# A Nanobody Against Aminopyrimidine Aminohydrolase

A surface that mixes charged and nonpolar groups poses a problem for any binder: it must cover the hydrocarbon without stranding the charges. This site on aminopyrimidine aminohydrolase from Paenibacillaceae spans helices and loops, with glutamates and arginines among leucines, prolines and aromatic rings.

Target: MTKFTDRLHEAAYTIWQASHKHPFLTELRDGTLAAERFAFYMKQDYTYLKEYAKVFAYGSIKARDLTTMGMFAKLLDSTLNMEMELHRQYAERLGIPRQELEETKPAPVTSAYTSYLLTAASAGSLAELTAALLPCTWSYCEIGAAMAAYPGARSHPFYGEWVEMYASAEFAQLNEWCMELMNRLAEGLPEGELAVLTERFVTASRFEYLFWEMAYRMEEWPV

Starting nanobody: QVQLQESGGGLVQAGGSLRLSCAASGSSSSFAIMDWDRQAPGKQRELVATIYVLGRTKYADSVKGRFTISRDNAKNTVYLQMNSLKPEDTAVYYCNAETMRVRGPPENYWGQGTQVTVSS

Predicted complex (target, then binder):
């Protein structure tokens, strides 16, 4: 049987291929990414993750059973204390003061993406919330796995820790749970509702691509 | 594999200037942190200056305003411009490079040192 997540992956296929080939990621993989571009990315991603964690809080509120509620709490905790800890460590190694990291203002793409996610999370069903959040966890898992297979990327003295985080079994387990939840929530839904979920997933996938573009160009507010 | 080579030391009169260089070889990537330390005879080694890959710097109080650390990431080279030198700056100066590794044991590499002697 075709899982709904298979349909979602197919719907975003071209977008995800563009992300995999983005120069930010290929240069990170090769170890040639300029530290300034990575620093900009780290600061914006840190700011993004503060808001992304709130999506998991909404997931806990909207959960209809204690197991689902508890897993959203684990996702929130993992974001704040595992993933964002990596960002804090990278900032330290780059010489970015902790206050500067904490006070980073969202760039236009970061602001738009987090607003999109929080609107879907606050106003939408649990299924819509899950469809919107899924490209972030799933595309990073796919990218991490691909990079881990590339010679030298995983062992790179600086960028290798980024690859290791997103190729890790721990990150993959969290993503697998999100995919399983998406398939459960989609079960029995009419095609009209599945189309809405697909649109959420595709739009979030576009924001993932724009995030790489923003990071590579170090795009701030023009005014 | 990674090797650090200091240069630029020597004898100089008080009030003079020297520029130290330290080139790293055997690494394909930039280092997160590069430092200059010094050790005077009979004294403990002290950290003199630090520079991060993005250019943020820190200085020991004893050299602040007189010494300037800089780096060229493309060449994996760190510099120490030492102005208004004093006899108490006389020491062997060592460079250190710390890898960008974020988790696990830090990897640090040290140079052999270069002698700086400031005469009165």
């Amino acid at each position: 049987m075709t899982k709904f997540t298979d349909r979602l992956h197919e719907a975003a296929y071209t977008i995800w291929q563009a992300s995999h080939k983005h120069p930010f990621l290929t240069e990170l993989r090769d170890g040639t990414l300029a530290a300034e571009r990575f620093a900009f990315y780290m600061k914006q991603d840190y700011t993004y993750l503060k808001e992304y964690a709130k999506v998991f809080a909404y997931g806990s509120i909207k959960a209809r059973d204690l197991t689902t509620m508890g897993m959203f709490a684990k996702l929130l905790d993992s974001t704040l204390n595992m993933e964002m800890e990596l960002h804090r460590q990278y900032a330290e190694r780059l010489g970015i003061p902790r206050q500067e990291l904490e006070e980073t203002k969202p760039a236009p793409v970061t602001s738009a993406y987090t607003s999109y996610l929080l609107t879907a999370a606050s106003a939408g069903s649990l299924a819509e919330l899950t469809a919107a959040l899924l490209p972030c966890t799933w595309s990073y898992c796919e990218i991490g796995a691909a990079m881990a297979a590339y010679p030298g990327a995983r062992s790179h003295p600086f960028y290798g820790e980024w690859v290791e985080m997103y190729a890790s079994a721990e990150f993959a387990q969290l993503n697998e749970w999100c995919m399983e939840l998406m398939n459960r929530l989609a079960e029995g839904l009419p095609e009209g509702e599945l189309a809405v979920l697909t649109e959420r997933f595709v739009t979030a996938s576009r924001f993932e691509y724009l995030f790489w573009e923003m990071a590579y160009r170090m795009e701030e507010w023009p005014v | 594999q990674v090797q650090l080579q200091e240069s630029g030391g020597g004898l100089v009169q008080a009030g003079g200037s020297l520029r130290l260089s330290c080139a790293a070889s055997g690494s394909s990537s930039s280092f997160a942190i590069m430092d200059w330390d010094r050790q005077a005879p009979g004294k403990q080694r002290e950290l003199v200056a630090t520079i991060y890959v993005l250019g943020r710097t820190k200085y020991a109080d004893s050299v602040k305003g007189r010494f300037t650390i800089s780096r060229d990431n493309a060449k994996n080279t760190v510099y120490l411009q030492m102005n208004s030198l004093k006899p108490e700056d006389t020491a062997v100066y060592y460079c250190n490079a710390e890898t960008m590794r974020v988790r696990g044991p830090p990897e640090n590499y040290w140079g052999q040192g270069t002698q700086v002697t400031v005469s009165s």

Numbering is sequential along each chain, following no antibody scheme. The structures are models, and every effect on binding is predicted from them rather than measured. Each round mutates the best design so far, called the template; mutated residues always belong to the binder.

## The surface around target L94 and F158

Round 1 combines S30->L in CDR1, V53->I in CDR2 and G104->R in CDR3. V53 lies against target A35 and L94, while S30 and G104 make no lasting contact. The predicted effect on binding is favorable, and the variant becomes the template. L30 and I53 both reach target F158, and R104 forms a backbone hydrogen bond to target E161. Better coverage of the aromatic ring may help, though no mutation can be credited alone.

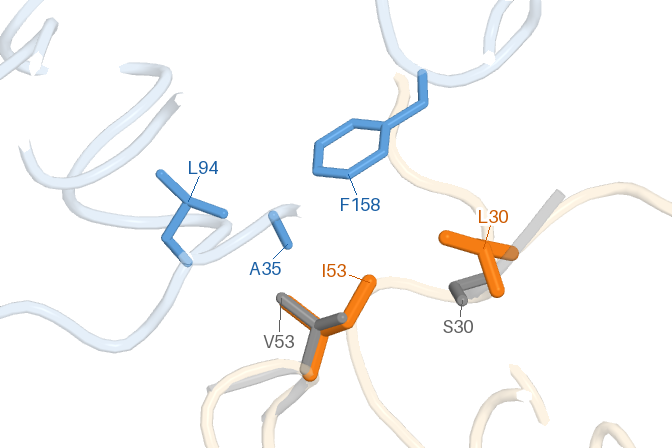
V53->I and S30->L near target A35, L94 and F158, with old side chains gray, new ones orange and target residues blue. Each close-up shows one of several predicted models, with close polar atoms joined by dashes; the text follows the consensus of the predictions, so the two can differ.

Round 2 makes S29->L and R56->K. S29 rests on target P157, and R56 hydrogen-bonds to the backbone of target G95. This binder is expected to bind far less avidly than the template. No reliable pose emerges, so the cause is uncertain.

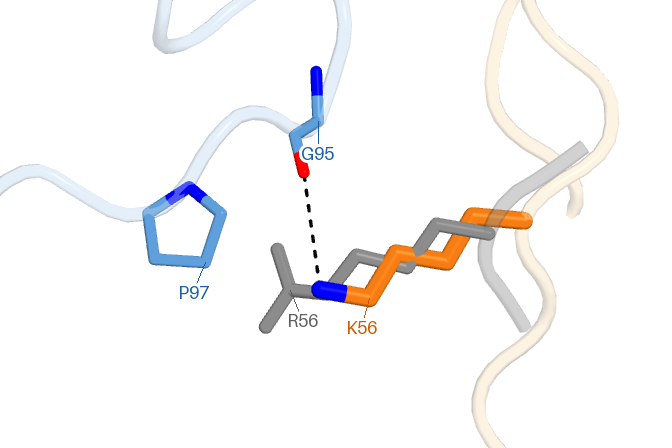
R56->K beside target G95 and P97.

## The helix bearing target E92 and R93

Round 3 introduces I33->V, Y52->R and T99->R. I33 grazes target R93, Y52 covers target L94 and G95, and T99 makes a backbone hydrogen bond to target R93. The variant is a better predicted binder and becomes the template. V33 settles against target R93, R52 forms a salt bridge with target E92, and R99 meets target P157, as does binder F31. Any of these could contribute.

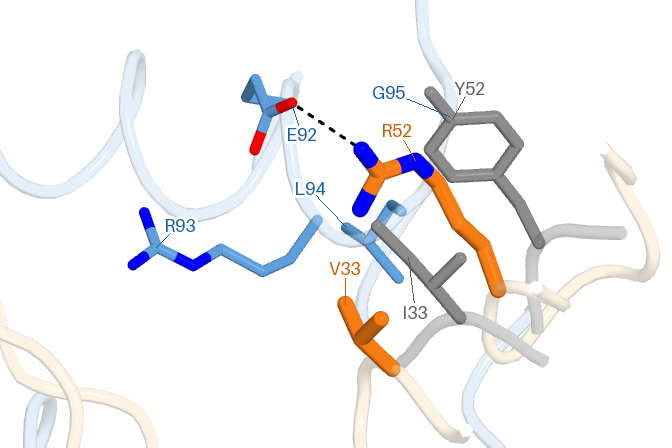
Y52->R and I33->V with target E92, R93, L94 and G95.

Round 4 tries S29->R, E98->Y and R101->L. S29 has no stable partner here, E98 forms a salt bridge with target R93, and R101 brushes target R93 and E161. According to the prediction, the binder becomes much worse at holding the target. Its placement is unresolved. Tyrosine cannot replace the charge of E98, which is one plausible cause.

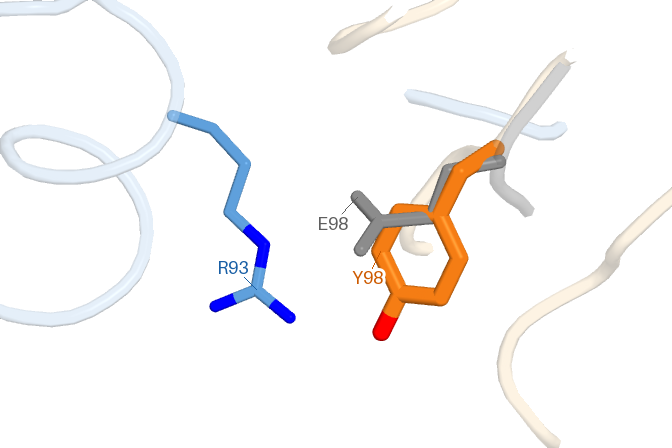
E98->Y near target R93, with the variant laid onto the template's pose.

Round 5 brings R52->Y, M100->Y and V102->I. R52 pairs with target E92. M100 lies among target Q89, Y90, R93 and F158, its backbone bonded to that of target P157, while V102 touches target L86, Q89 and E161. Incorporating these mutations is predicted to reduce affinity sharply. Y52 trades the salt bridge for packing, and I102 loses target Q89. Y100 hydrogen-bonds to target Q89 and the L86 backbone but leaves P157 and F158, suggesting that a rigid ring fits less well than flexible methionine.

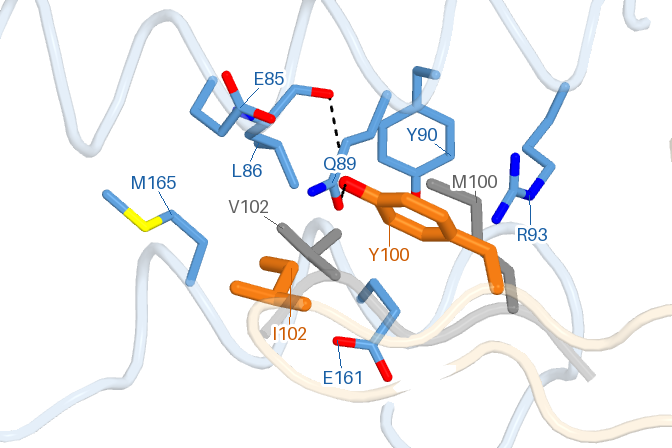
M100->Y and V102->I among target L86, Q89, Y90, R93 and E161.

## The edges of the site

Round 6 makes only L30->D, where leucine skims target H156, P157, F158 and Y159. With this mutation, computed binding drops steeply. The model finds no dependable pose. A carboxylate is costly to strip of water and probably suits this largely nonpolar patch poorly.

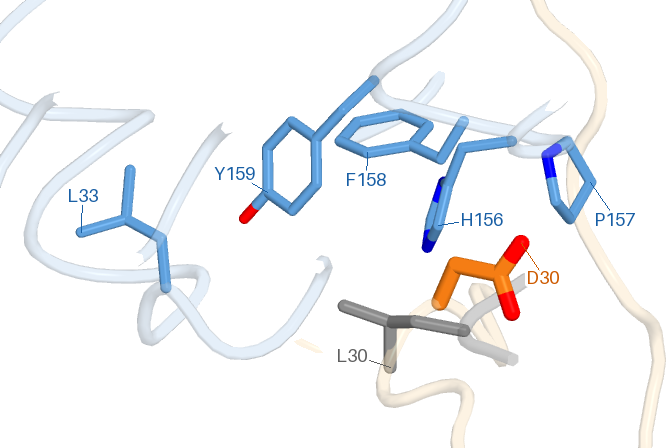
L30->D near target H156, P157, F158 and Y159.

Round 7 pairs R52->L with R101->G. R52 holds the salt bridge to target E92, and R101 lightly touches target R93 and E161. The modeled effect is favorable, and both mutations enter the template. L52 and G101 make only glancing contacts, but binder R103 gains a backbone hydrogen bond to target E161 and lies against target E164 and M165. Glycine may let CDR3 settle more closely, and the E92 bridge appears dispensable.

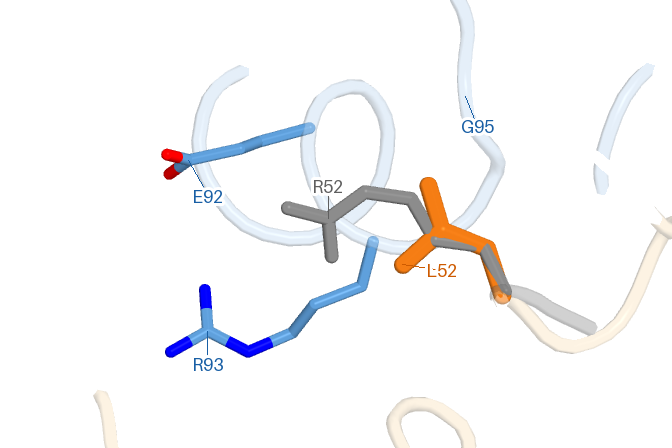
R52->L beside target E92, R93 and G95.

Round 8 tests S29->I, at a serine just within reach of target P157. The binder should bind far less avidly than the template, the model predicts. I29 finds no steady partner and the pose shifts: binder F31 leaves target P157, and binder A32 leaves target R93 and F158. As with leucine and arginine here, added bulk may disturb how CDR1 sits.

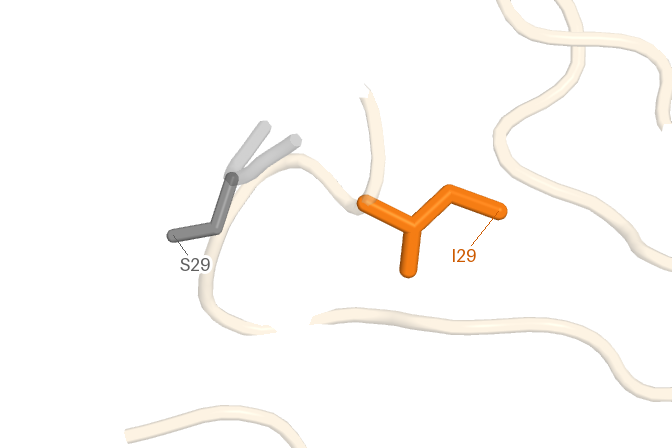
S29->I, with the old binder laid onto the new pose.

## Target E161, E164 and the neighboring loop

Round 9 makes R104->G. The arginine forms salt bridges with target E161 and E164 and hydrogen bonds to the backbone of target R154 and G160. The variant is a worse predicted binder than the template. Glycine keeps none of these contacts, and neighboring R103 also loses its hold. The arginine probably anchors this stretch of CDR3 to the acidic helix.

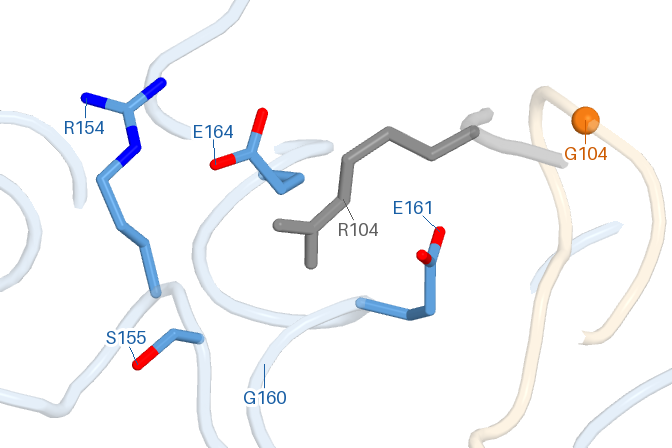
R104->G with target R154, G160, E161 and E164.

Round 10 combines S29->F and L30->T. S29 grazes target P157, and L30 leans on target H156. The prediction makes this binder much worse at holding the target. Neither new residue keeps a contact, and the pose shifts, displacing binder F31 and A32. The resemblance to round 8 points to bulk at position 29, although losing leucine may also matter.

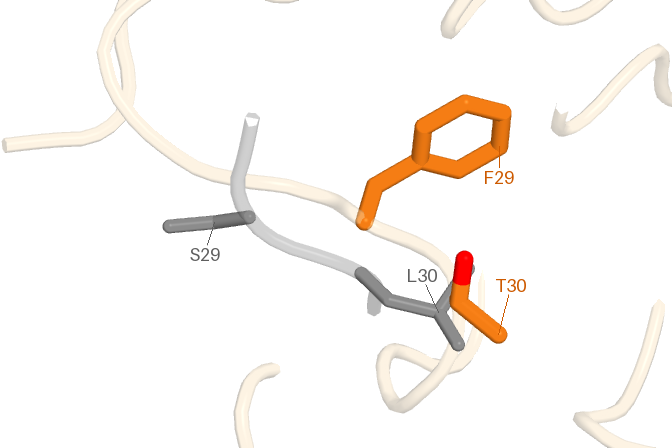
L30->T and S29->F, with the old binder laid onto the new pose.

## The patch at target A35 and E36

Round 11 introduces L54->F, G101->Y and R104->P. L54 nestles against target A35, E36 and L94, G101 skims target R93 and E161, and R104 bridges target E161 and E164. Incorporating the set is expected to cut affinity greatly. No convincing complex forms. Proline removes the charge and constrains the backbone, and either new ring could crowd its surroundings.

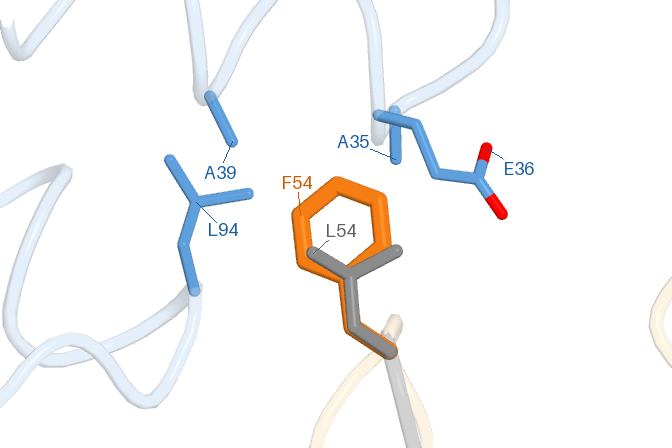
L54->F near target A35, E36, A39 and L94, with the variant laid onto the template's pose.

Round 12 makes F31->Y, V33->R and L54->A. F31 sits on target P157, V33 brushes target R93, and L54 covers target A35, E36 and L94. With these changes, predicted binding falls a long way. Y31 keeps its contact, R33 has none, and A54 only grazes target L94. Binder R104 also loses its bridge to target E164. Lost packing and a positive charge near target R93 are both plausible costs.

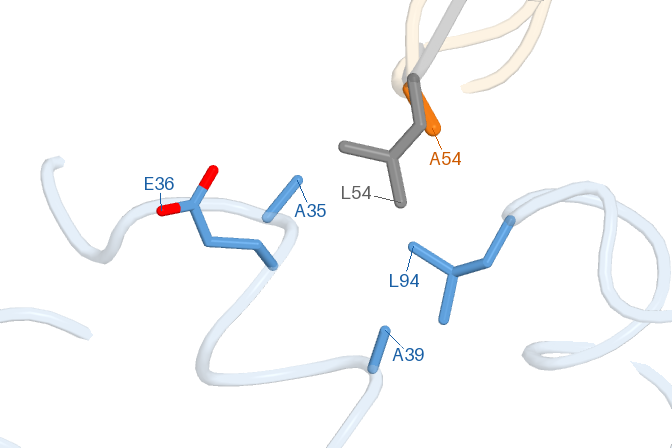
L54->A with target A35, E36, A39 and L94.

Round 13 joins L54->K and M100->Y. L54 occupies the same patch, while M100 spans target Q89, Y90, R93, F158 and E161. The computed effect is strongly detrimental. No trustworthy pose remains. Both positions may need their original nonpolar shapes, but their effects cannot be separated.

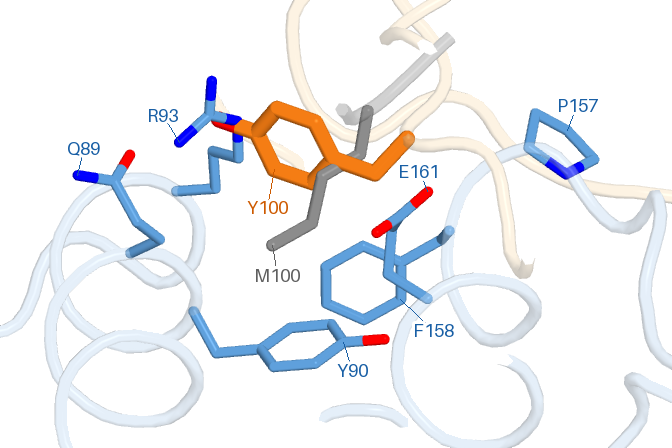
M100->Y among target Q89, Y90, R93, P157, F158 and E161, with the variant laid onto the template's pose.

## Around target R93 and G95

Round 14 tries L30->R, I53->F and R56->K. L30 touches target H156, I53 meets target A35, L94 and F158, and R56 hydrogen-bonds to the target G95 backbone. This binder is expected to bind less avidly than the template. F53 keeps its partners and adds a backbone hydrogen bond to target R93, but R30 makes only light contact and K56 loses its hydrogen bond. Lysine may be unable to match arginine's bonding geometry.

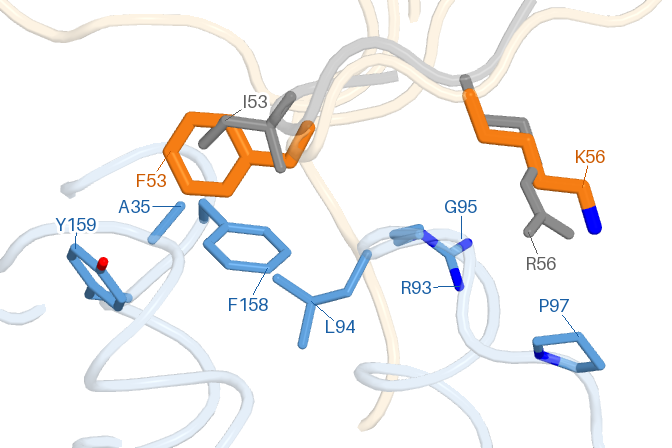
I53->F and R56->K with target A35, R93, L94, G95 and F158.

Round 15 makes V33->I, where valine only brushes target R93. The variant is a better predicted binder and becomes the template. I33 packs against that arginine, and binder S29 now touches target G31 and hydrogen-bonds to target H156, although binder R104 loses its bond to target G160. The extra carbon may seat CDR1 better. Round 3 therefore probably gained despite its valine.

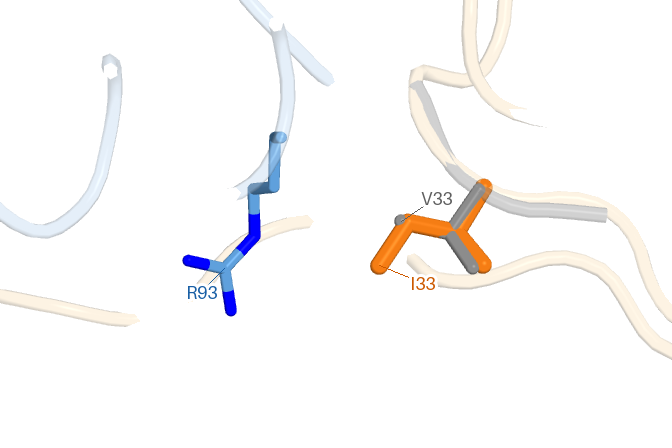
V33->I beside target R93.

## What this target wants

The best design comes from round 15. It carries S30->L, Y52->L, V53->I, T99->R, R101->G and G104->R, and is predicted to bind far better than the start, with a confidently modeled interface.

Final nanobody: QVQLQESGGGLVQAGGSLRLSCAASGSSSLFAIMDWDRQAPGKQRELVATILILGRTKYADSVKGRFTISRDNAKNTVYLQMNSLKPEDTAVYYCNAERMGVRRPPENYWGQGTQVTVSS

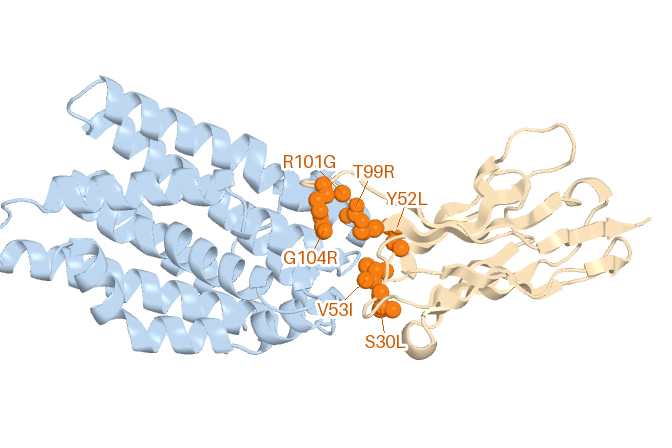
The final complex, target pale blue and binder pale orange, with side chains that differ from the start as orange spheres.

The predictions favor a nonpolar core: binder F31 on target P157, A32 and I33 against target R93, I53 and L54 around target A35, and M100 and V102 between target Q89 and E161. They also favor complementary polar groups, with binder E98 opposite target R93, R56 at the target G95 backbone, and R99, R103 and R104 facing target E161, E164 and E170. Serine appears to suit position 29, and leucine position 30.

Single mutations argue against isoleucine at 29, aspartate at 30, valine at 33 and loss of arginine at 104. Replacing L54 or E98, or introducing K56 or Y100, also looks unfavorable, though that evidence comes only from combined mutations.